Researcher: A leucine on a target loop, next to a hydrophobic patch, marks this site on an N-acetyltransferase domain-containing protein.

The target sequence is: MNIRKAELKDASAIRILMEQLGYPTEEGFIAKKLDSFSDRSDHKDLVYELEGKVLGFISLHFIPQIAFEVDYAVISYFVVDDDSRSLGIGKALEEHGTALAIERKCKRIMVHSNARRTDAHRFYLRQGFVEYPKDFVKFL

The starting antibody Fv is: VH: QVQLQESGPGLVKPSETLSLTCAVSGYSITKGGALGWIRQPPGKGLEWIGSILVDGNAGYNPSLKSRVTISVDTSKNQFSLKLSSVTAADTAVYYCAGGELGTSGFANWGQGTLVTVSS VL: QSVLTQPPSVSAAPGQKVTISCSGSSSNIGSSSLSWYQQLPGTAPKKLIYDNSKRASGIPDRFSGSKSGTSATLGITGLQTGDEADYYCGTNDSGGDLVFGGGTKLEIK

Modelled complex:
Amino acid sequence: MNIRKAELKDASAIRILMEQLGYPTEEGFIAKKLDSFSDRSDHKDLVYELEGKVLGFISLHFIPQIAFEVDYAVISYFVVDDDSRSLGIGKALEEHGTALAIERKCKRIMVHSNARRTDAHRFYLRQGFVEYPKDFVKFL
Amino acid sequence: QVQLQESGPGLVKPSETLSLTCAVSGYSITKGGALGWIRQPPGKGLEWIGSILVDGNAGYNPSLKSRVTISVDTSKNQFSLKLSSVTAADTAVYYCAGGELGTSGFANWGQGTLVTVSS
Amino acid sequence: QSVLTQPPSVSAAPGQKVTISCSGSSSNIGSSSLSWYQQLPGTAPKKLIYDNSKRASGIPDRFSGSKSGTSATLGITGLQTGDEADYYCGTNDSGGDLVFGGGTKLEIK
Repeated sequence: MNIRKAELKDASAIRILMEQLGYPTEEGFIAKKLDSFSDRSDHKDLVYELEGKVLGFISLHFIPQIAFEVDYAVISYFVVDDDSRSLGIGKALEEHGTALAIERKCKRIMVHSNARRTDAHRFYLRQGFVEYPKDFVKFL
Repeated sequence: QVQLQESGPGLVKPSETLSLTCAVSGYSITKGGALGWIRQPPGKGLEWIGSILVDGNAGYNPSLKSRVTISVDTSKNQFSLKLSSVTAADTAVYYCAGGELGTSGFANWGQGTLVTVSS
Repeated sequence: QSVLTQPPSVSAAPGQKVTISCSGSSSNIGSSSLSWYQQLPGTAPKKLIYDNSKRASGIPDRFSGSKSGTSATLGITGLQTGDEADYYCGTNDSGGDLVFGGGTKLEIK
């Protein structure tokens, strides 16, 4: 399994993946974010790497709750390289993220789908996710 | 020169397991991208069966997923297909194919082997 | 599962040009790179176009590919009798499956 913590050297590859997901940005911006997150326990950025190529990226947050003792997990960003889908990379990344959430005693892991993301409905259902009550957004 | 060659029985009885091997030459599969199996029933189109990376990570066609396993043997530079519980509907030409990481599609294909499922 | 729709057949005279369409959806062509394959009679498929518009090694520039929204097009100019073949588009969908179009038979008349 070739999943590891994202490092500063991955900034170029992550930029490309984020653009494919619909979030164009600059390599320097990604590098700054990776550096600022490197020691946080409530945030995990992971890559799937094979033969020196970064083929996928998942970003996770762990959120404390006033109503419960344990955190819940959220997949904030999740992308597999356009040319590398159908190779089980998405499944591997999601299962690794779920394992981290279980280790942290989370009772659920959530993802927030939006109109700008690749339509991955079948993937999440295949991975055992269920549709949850709708969120509301207010732009400020 | 990269070459892929399918091998295995051309005739399989219903309910048995179809088993094929793809031998790769001119290239180490440990350095390549996707290793795939695609089939084509006589007179019909192409159907993806599944793909695997050298680390064992695989994706499968959902219509076949419960019956299919793809595996890699890096020591022999080979990968294989097993399709269990076959019926006449599984009669097809079976192709193995190889792609490159970060590039769409399969650049190298075997010549194909016809597998007939019949009593 | 996702469906990629191609015309069953197209025909043109030698020296002419032809286009072959591949229609899909936002969950496949709209979100993933597309390849085109040529299958000559009795042979294995051969990749012509990858990453929507790039020609595979050894493919002459009279073969071209393009993608717009949820549709893709293979263009072939200067048609030769040796171009008579079945042509397939292929792409990944957002569920992680690889799908092929139904194929287009090109007849040179």

Modeller: All structures and outcomes here are computed, and none is confirmed by experiment. That leucine is target Leu87, with numbering sequential along each chain. Each variant is compared with the parent sequence, the best design up to that point.

Researcher: Heavy-chain Ser104 grazes target Asp83. Does p.Ser104Asn compromise predicted recognition?

Modeller: No, predicted recognition is about the same, so the parent stays. Asn104 packs on Asp83, but light-chain Ser94 stops packing on target Asp119, perhaps offsetting the gain.

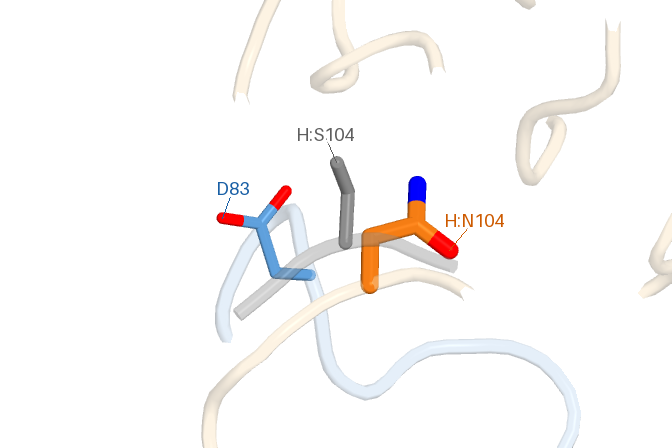
Heavy-chain p.Ser104Asn beside Asp83, with the old side chain gray, the new one orange and target residues blue. Dashes in these pictures mark polar contacts in a single prediction; the text goes by what most predictions agree on, which may be fewer bonds.

Researcher: Heavy-chain Leu53 packs on target Tyr48, Leu50, Leu87 and Ile89. Is the p.Leu53Met variant predicted to bind less well?

Modeller: Yes, far less well, with no reliable pose. Methionine is also hydrophobic, so this patch probably needs leucine's compact, branched shape.

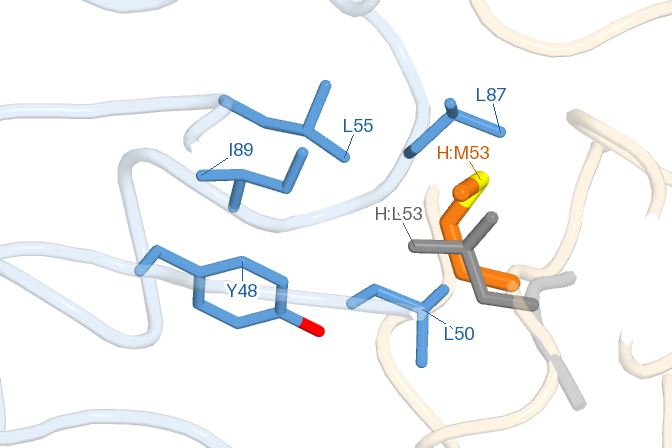
Heavy-chain p.Leu53Met, overlaid on the parent pose, with target Tyr48, Leu50, Leu87 and Ile89.

Researcher: Heavy-chain Thr103 brushes target Asp83, while light-chain Ser94 packs on target Asp119 and hydrogen-bonds to its backbone. Is p.Thr103Arg/p.Ser94Asp bad news for predicted binding?

Modeller: Yes, it suffers badly, and the complex cannot be placed confidently. Asp94 may repel Asp119, or Arg103 may be too large.

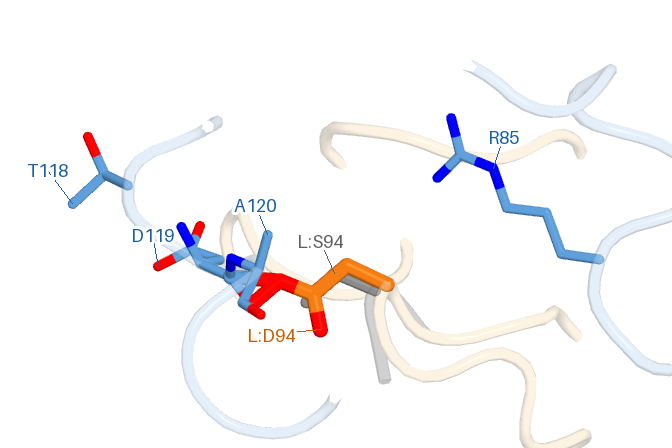
Light-chain p.Ser94Asp with target Arg85, Thr118, Asp119 and Ala120.

Researcher: Heavy-chain Ile52 and Ser104 lightly touch target Leu87 and Asp83, respectively. What is the impact of p.Ile52Leu/p.Ser104Tyr?

Modeller: Predicted binding strength decreases sharply, and the pose is uncertain. Tyrosine may crowd the Asp83 loop, though Leu52 could equally disturb the antibody's own packing.

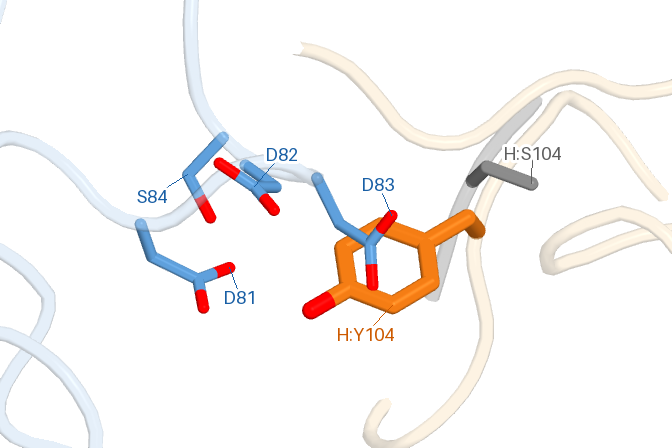
Heavy-chain p.Ser104Tyr, overlaid on the parent pose, with target Asp81 to Ser84.

Researcher: Light-chain Asp51 lies near target Asp83. Light-chain Asn92 packs on target Arg85 and hydrogen-bonds to Ser86 and the Asp82 backbone. Is binding gained or reduced with p.Asp51Gln/p.Asn92Asp?

Modeller: Gained, by a large predicted margin, and this becomes the parent sequence. Gln51 packs on and hydrogen-bonds to Asp83, replacing a like-charge pairing. Asp92 keeps the Ser86 bond and now bonds to the Arg85 backbone. Both relieved repulsion and a better grip on the loop plausibly help, but their shares are unknown.

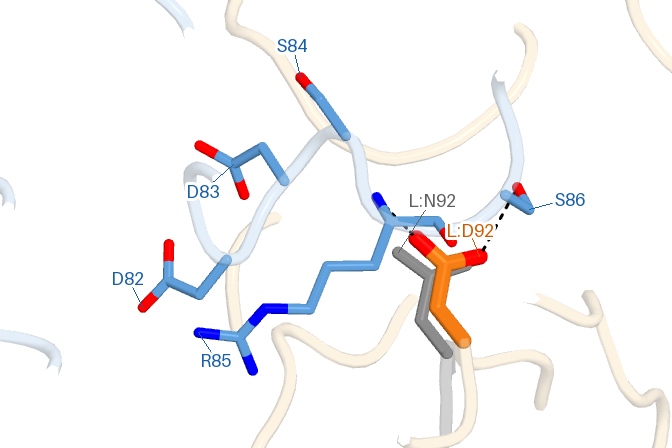
Light-chain p.Asn92Asp with target Asp82 to Ser86.

Researcher: Heavy-chain Asn57 packs on target Tyr48 and Gly88 and hydrogen-bonds to the Gly88 backbone. Does p.Asn57Asp compromise recognition?

Modeller: Yes, predicted recognition is severely compromised, with no dependable pose. Aspartate cannot donate a side-chain hydrogen bond, and its charge likely sits poorly beside the hydrophobic patch.

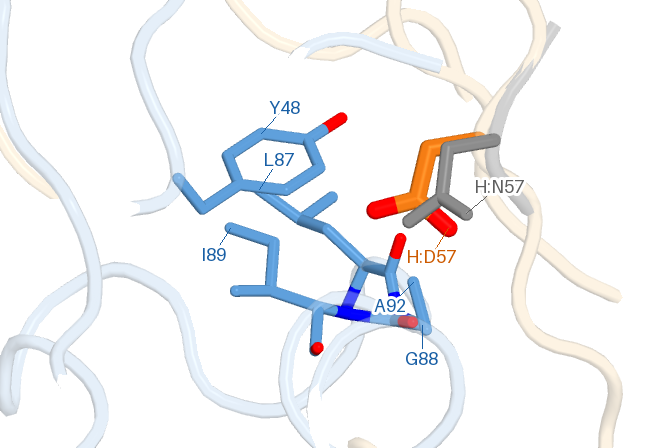
Heavy-chain p.Asn57Asp, overlaid on the parent pose, with target Tyr48, Gly88 and Ile89.

Researcher: Take the same Asn57, plus heavy-chain Ser104, which now packs on target Asp83. Is the p.Asn57Thr/p.Ser104Asn variant predicted to bind less well?

Modeller: No, it is predicted to bind better and becomes the parent. Thr57 hydrogen-bonds to target Tyr48 and extends its packing to Ile89, while heavy-chain Ala58 gains a backbone bond with target Leu87. Asn104 still packs on Asp83. Threonine's hydroxyl and methyl seem suited to this partly oily edge. Asn104 was neutral earlier, which points toward Thr57 without isolating it.

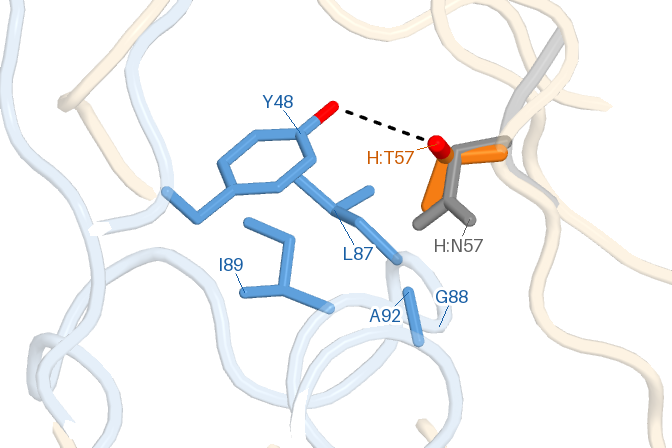
Heavy-chain p.Asn57Thr with target Tyr48, Leu87, Gly88 and Ile89.

Researcher: Heavy-chain Leu101 rests on target Leu50, Glu51, Lys53 and Leu55, and light-chain Asp93 forms a salt bridge with target Arg122. Is p.Leu101Glu/p.Asp93Gln bad news?

Modeller: Yes, predicted binding suffers greatly, and no convincing pose emerges. Putting charge against leucines and removing a salt bridge could each be responsible.

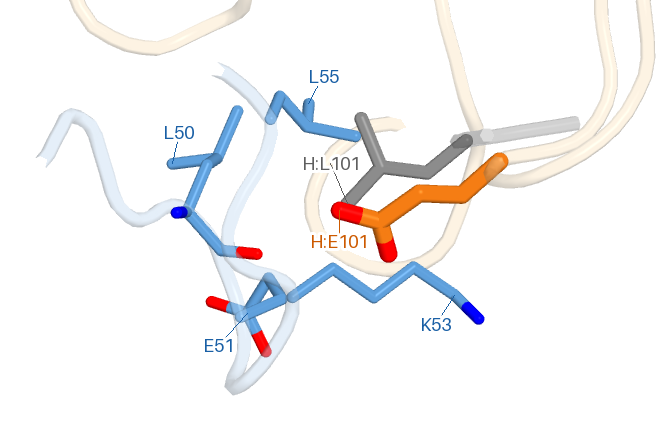
Heavy-chain p.Leu101Glu, overlaid on the parent pose, with target Leu50, Glu51, Lys53 and Leu55.

Researcher: Heavy-chain Gly59 skims target Ser86, Leu87 and Gly88. What is the impact of p.Gly59Ile?

Modeller: Predicted binding strength decreases steeply, leaving the pose unresolved. The loop probably passes too close to admit a branched side chain.

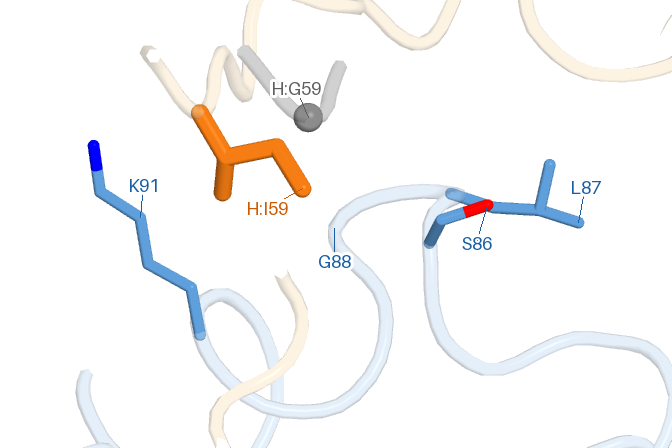
Heavy-chain p.Gly59Ile with target Ser86, Leu87, Gly88 and Lys91.

Researcher: Heavy-chain Ser51 grazes target Ser86 and Leu87, and heavy-chain Asp55 hydrogen-bonds to target Asn2 and Tyr48. Is binding gained or reduced with p.Ser51Leu/p.Asp55Trp?

Modeller: Greatly reduced in the prediction, without a trustworthy pose. Both substitutions add bulk and tryptophan gives up the carboxylate's bonds, so either may be the cause.

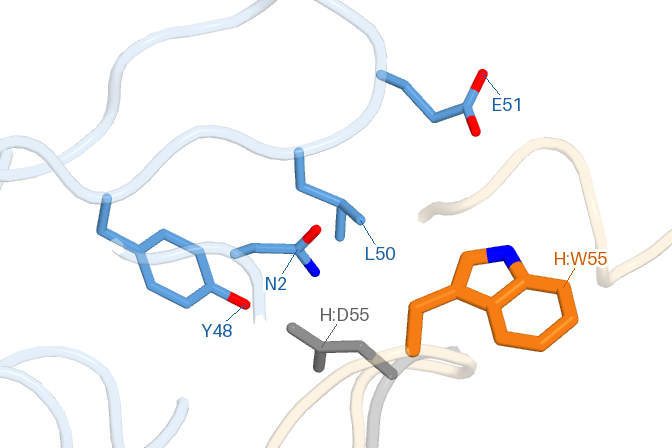
Heavy-chain p.Asp55Trp, overlaid on the parent pose, with target Asn2, Tyr48 and Leu50.

Researcher: Light-chain Ser32 hydrogen-bonds to target Arg85. Does p.Ser32Phe compromise recognition?

Modeller: Yes, predicted recognition is heavily compromised. Phe32 packs on Arg85, but the hydrogen bond goes, as does the one from light-chain Asp92 to the Arg85 backbone. Packing apparently cannot replace those polar links.

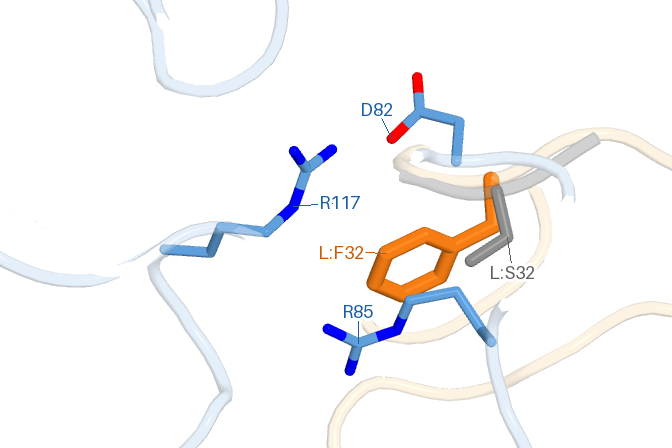
Light-chain p.Ser32Phe with target Asp82, Arg85 and Arg117.

Researcher: Heavy-chain Ala34 packs on target Leu87. Is the p.Ala34Pro variant predicted to bind less well?

Modeller: No, predicted binding is better, and this is the new parent. Pro34 also packs on Leu87, and heavy-chain Asp55 shifts its packing from target Asn2 to Leu50. Proline may stiffen its loop and cradle the leucine more closely, though the contacts hardly explain the gain.

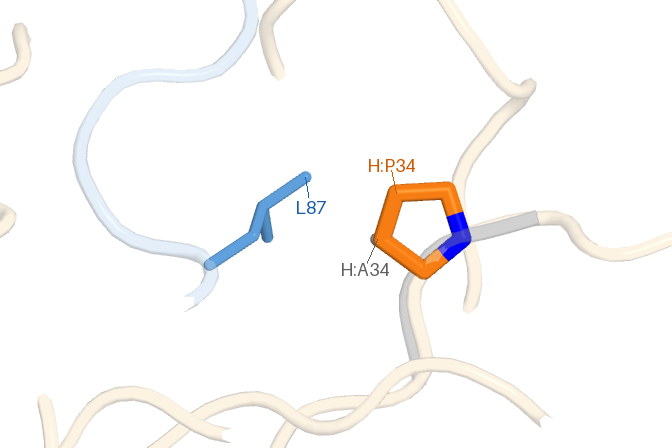
Heavy-chain p.Ala34Pro with target Leu87.

Researcher: Heavy-chain Thr103 brushes target Asp83, and the light-chain Ser31 backbone hydrogen-bonds to target Arg85. Is p.Thr103Asn/p.Ser31Lys bad news?

Modeller: No, the prediction is roughly neutral, so the parent stays. Asn103 remains peripheral. Lys31 forms a salt bridge with target Asp82 and bonds to the target Gln20 backbone. Backbone bonds from heavy-chain Ala58 and light-chain Ser33 disappear, possibly cancelling the benefit.

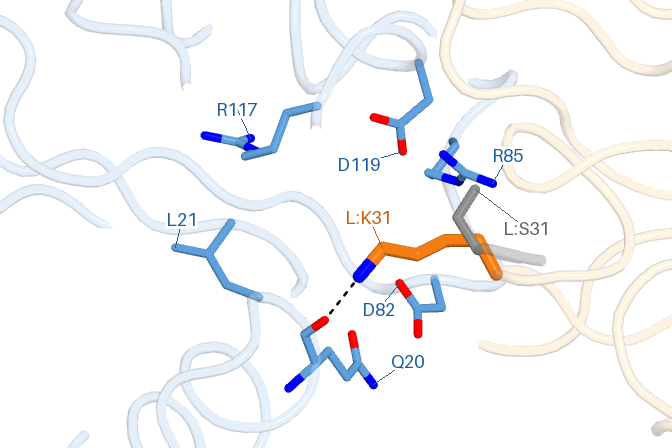
Light-chain p.Ser31Lys with target Gln20, Asp82 and Arg85.

Researcher: Light-chain Ser26 just reaches target Asp119, and light-chain Asp92 bonds to target Ser86 and the Arg85 backbone. What is the impact of p.Ser26Tyr/p.Asp92Ala?

Modeller: Predicted binding strength decreases greatly. Tyr26 finds no lasting contact, and Ala92 only packs on Arg85. The lost hydrogen bonds are a likely cause, although tyrosine may contribute.

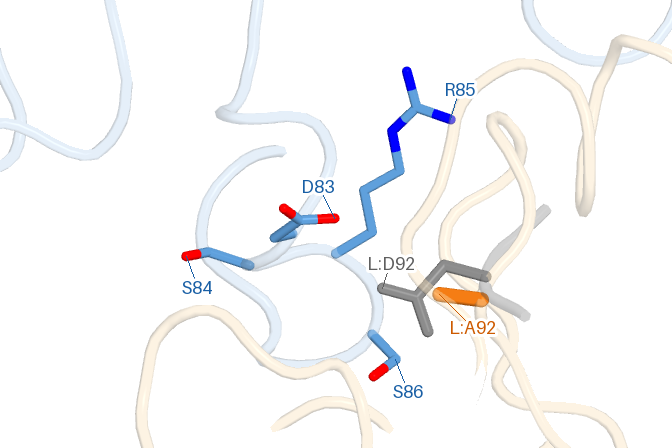
Light-chain p.Asp92Ala with target Asp83 to Ser86.

Researcher: Heavy-chain Ala58 shares a backbone hydrogen bond with target Leu87, and light-chain Asp93 pairs with target Arg122. Is binding gained or reduced with p.Ala58Arg/p.Asp93Gly?

Modeller: Much reduced, the model predicts. Both new residues make only glancing contact, and the backbone bond and salt bridge vanish. Either loss could matter.

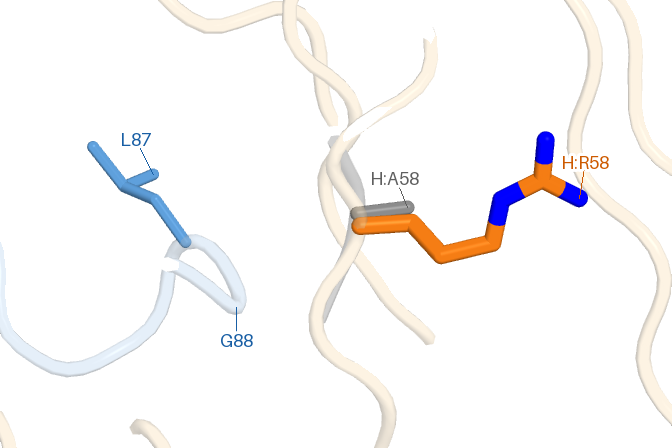
Heavy-chain p.Ala58Arg with target Leu87 and Gly88.

Researcher: Heavy-chain Asn104 packs on target Asp83 and bonds to it through its own backbone, while light-chain Asp92 holds target Arg85 and Ser86. Does p.Asn104Gly/p.Asp92Asn compromise recognition?

Modeller: Yes, predicted recognition falls sharply. Gly104 hardly reaches Asp83, and Asn92 keeps the Ser86 bond but loses the Arg85 backbone bond. Together they probably loosen the hold on this loop.

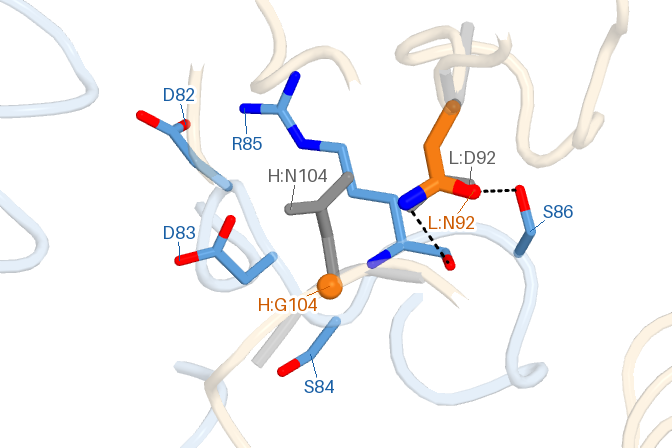
Light-chain p.Asp92Asn and heavy-chain p.Asn104Gly with target Asp82 to Ser86.

Researcher: Which design is best overall?

Modeller: The one with heavy-chain p.Ala34Pro/p.Asn57Thr/p.Ser104Asn and light-chain p.Asp51Gln/p.Asn92Asp. It has a confidently modelled interface and is predicted to bind far better than the start.

Its sequence is: VH: QVQLQESGPGLVKPSETLSLTCAVSGYSITKGGPLGWIRQPPGKGLEWIGSILVDGTAGYNPSLKSRVTISVDTSKNQFSLKLSSVTAADTAVYYCAGGELGTNGFANWGQGTLVTVSS VL: QSVLTQPPSVSAAPGQKVTISCSGSSSNIGSSSLSWYQQLPGTAPKKLIYQNSKRASGIPDRFSGSKSGTSATLGITGLQTGDEADYYCGTDDSGGDLVFGGGTKLEIK

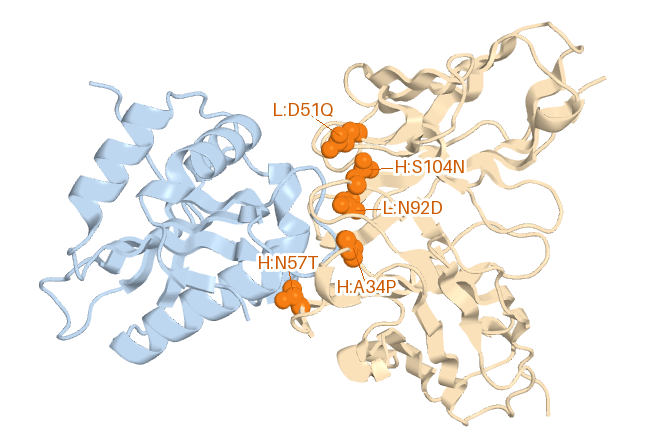
The final complex, with the target pale blue, the binder pale orange and substituted side chains as orange spheres.

Researcher: What does this target want from a binder?

Modeller: The predictions favor compact nonpolar side chains on the target's hydrophobic patch: heavy-chain Pro34 on Leu87, and heavy-chain Leu53 and Leu101 around Leu50. At its edge, heavy-chain Asp55 and Thr57 hydrogen-bond to target Tyr48.

The target's Asp82 to Ser86 stretch suits polar partners: light-chain Gln51 and heavy-chain Asn104 at Asp83, and light-chain Ser32 and Asp92 at Arg85. Light-chain Asp93 and Asp97 balance target Arg122 and Arg126. Several of these preferences rest on paired substitutions or contacts alone.

The predictions disfavor acids facing target Asp83 or Asp119, new charge against the hydrophobic patch, methionine at heavy-chain 53, and bulk at heavy-chain 59 or light-chain 32.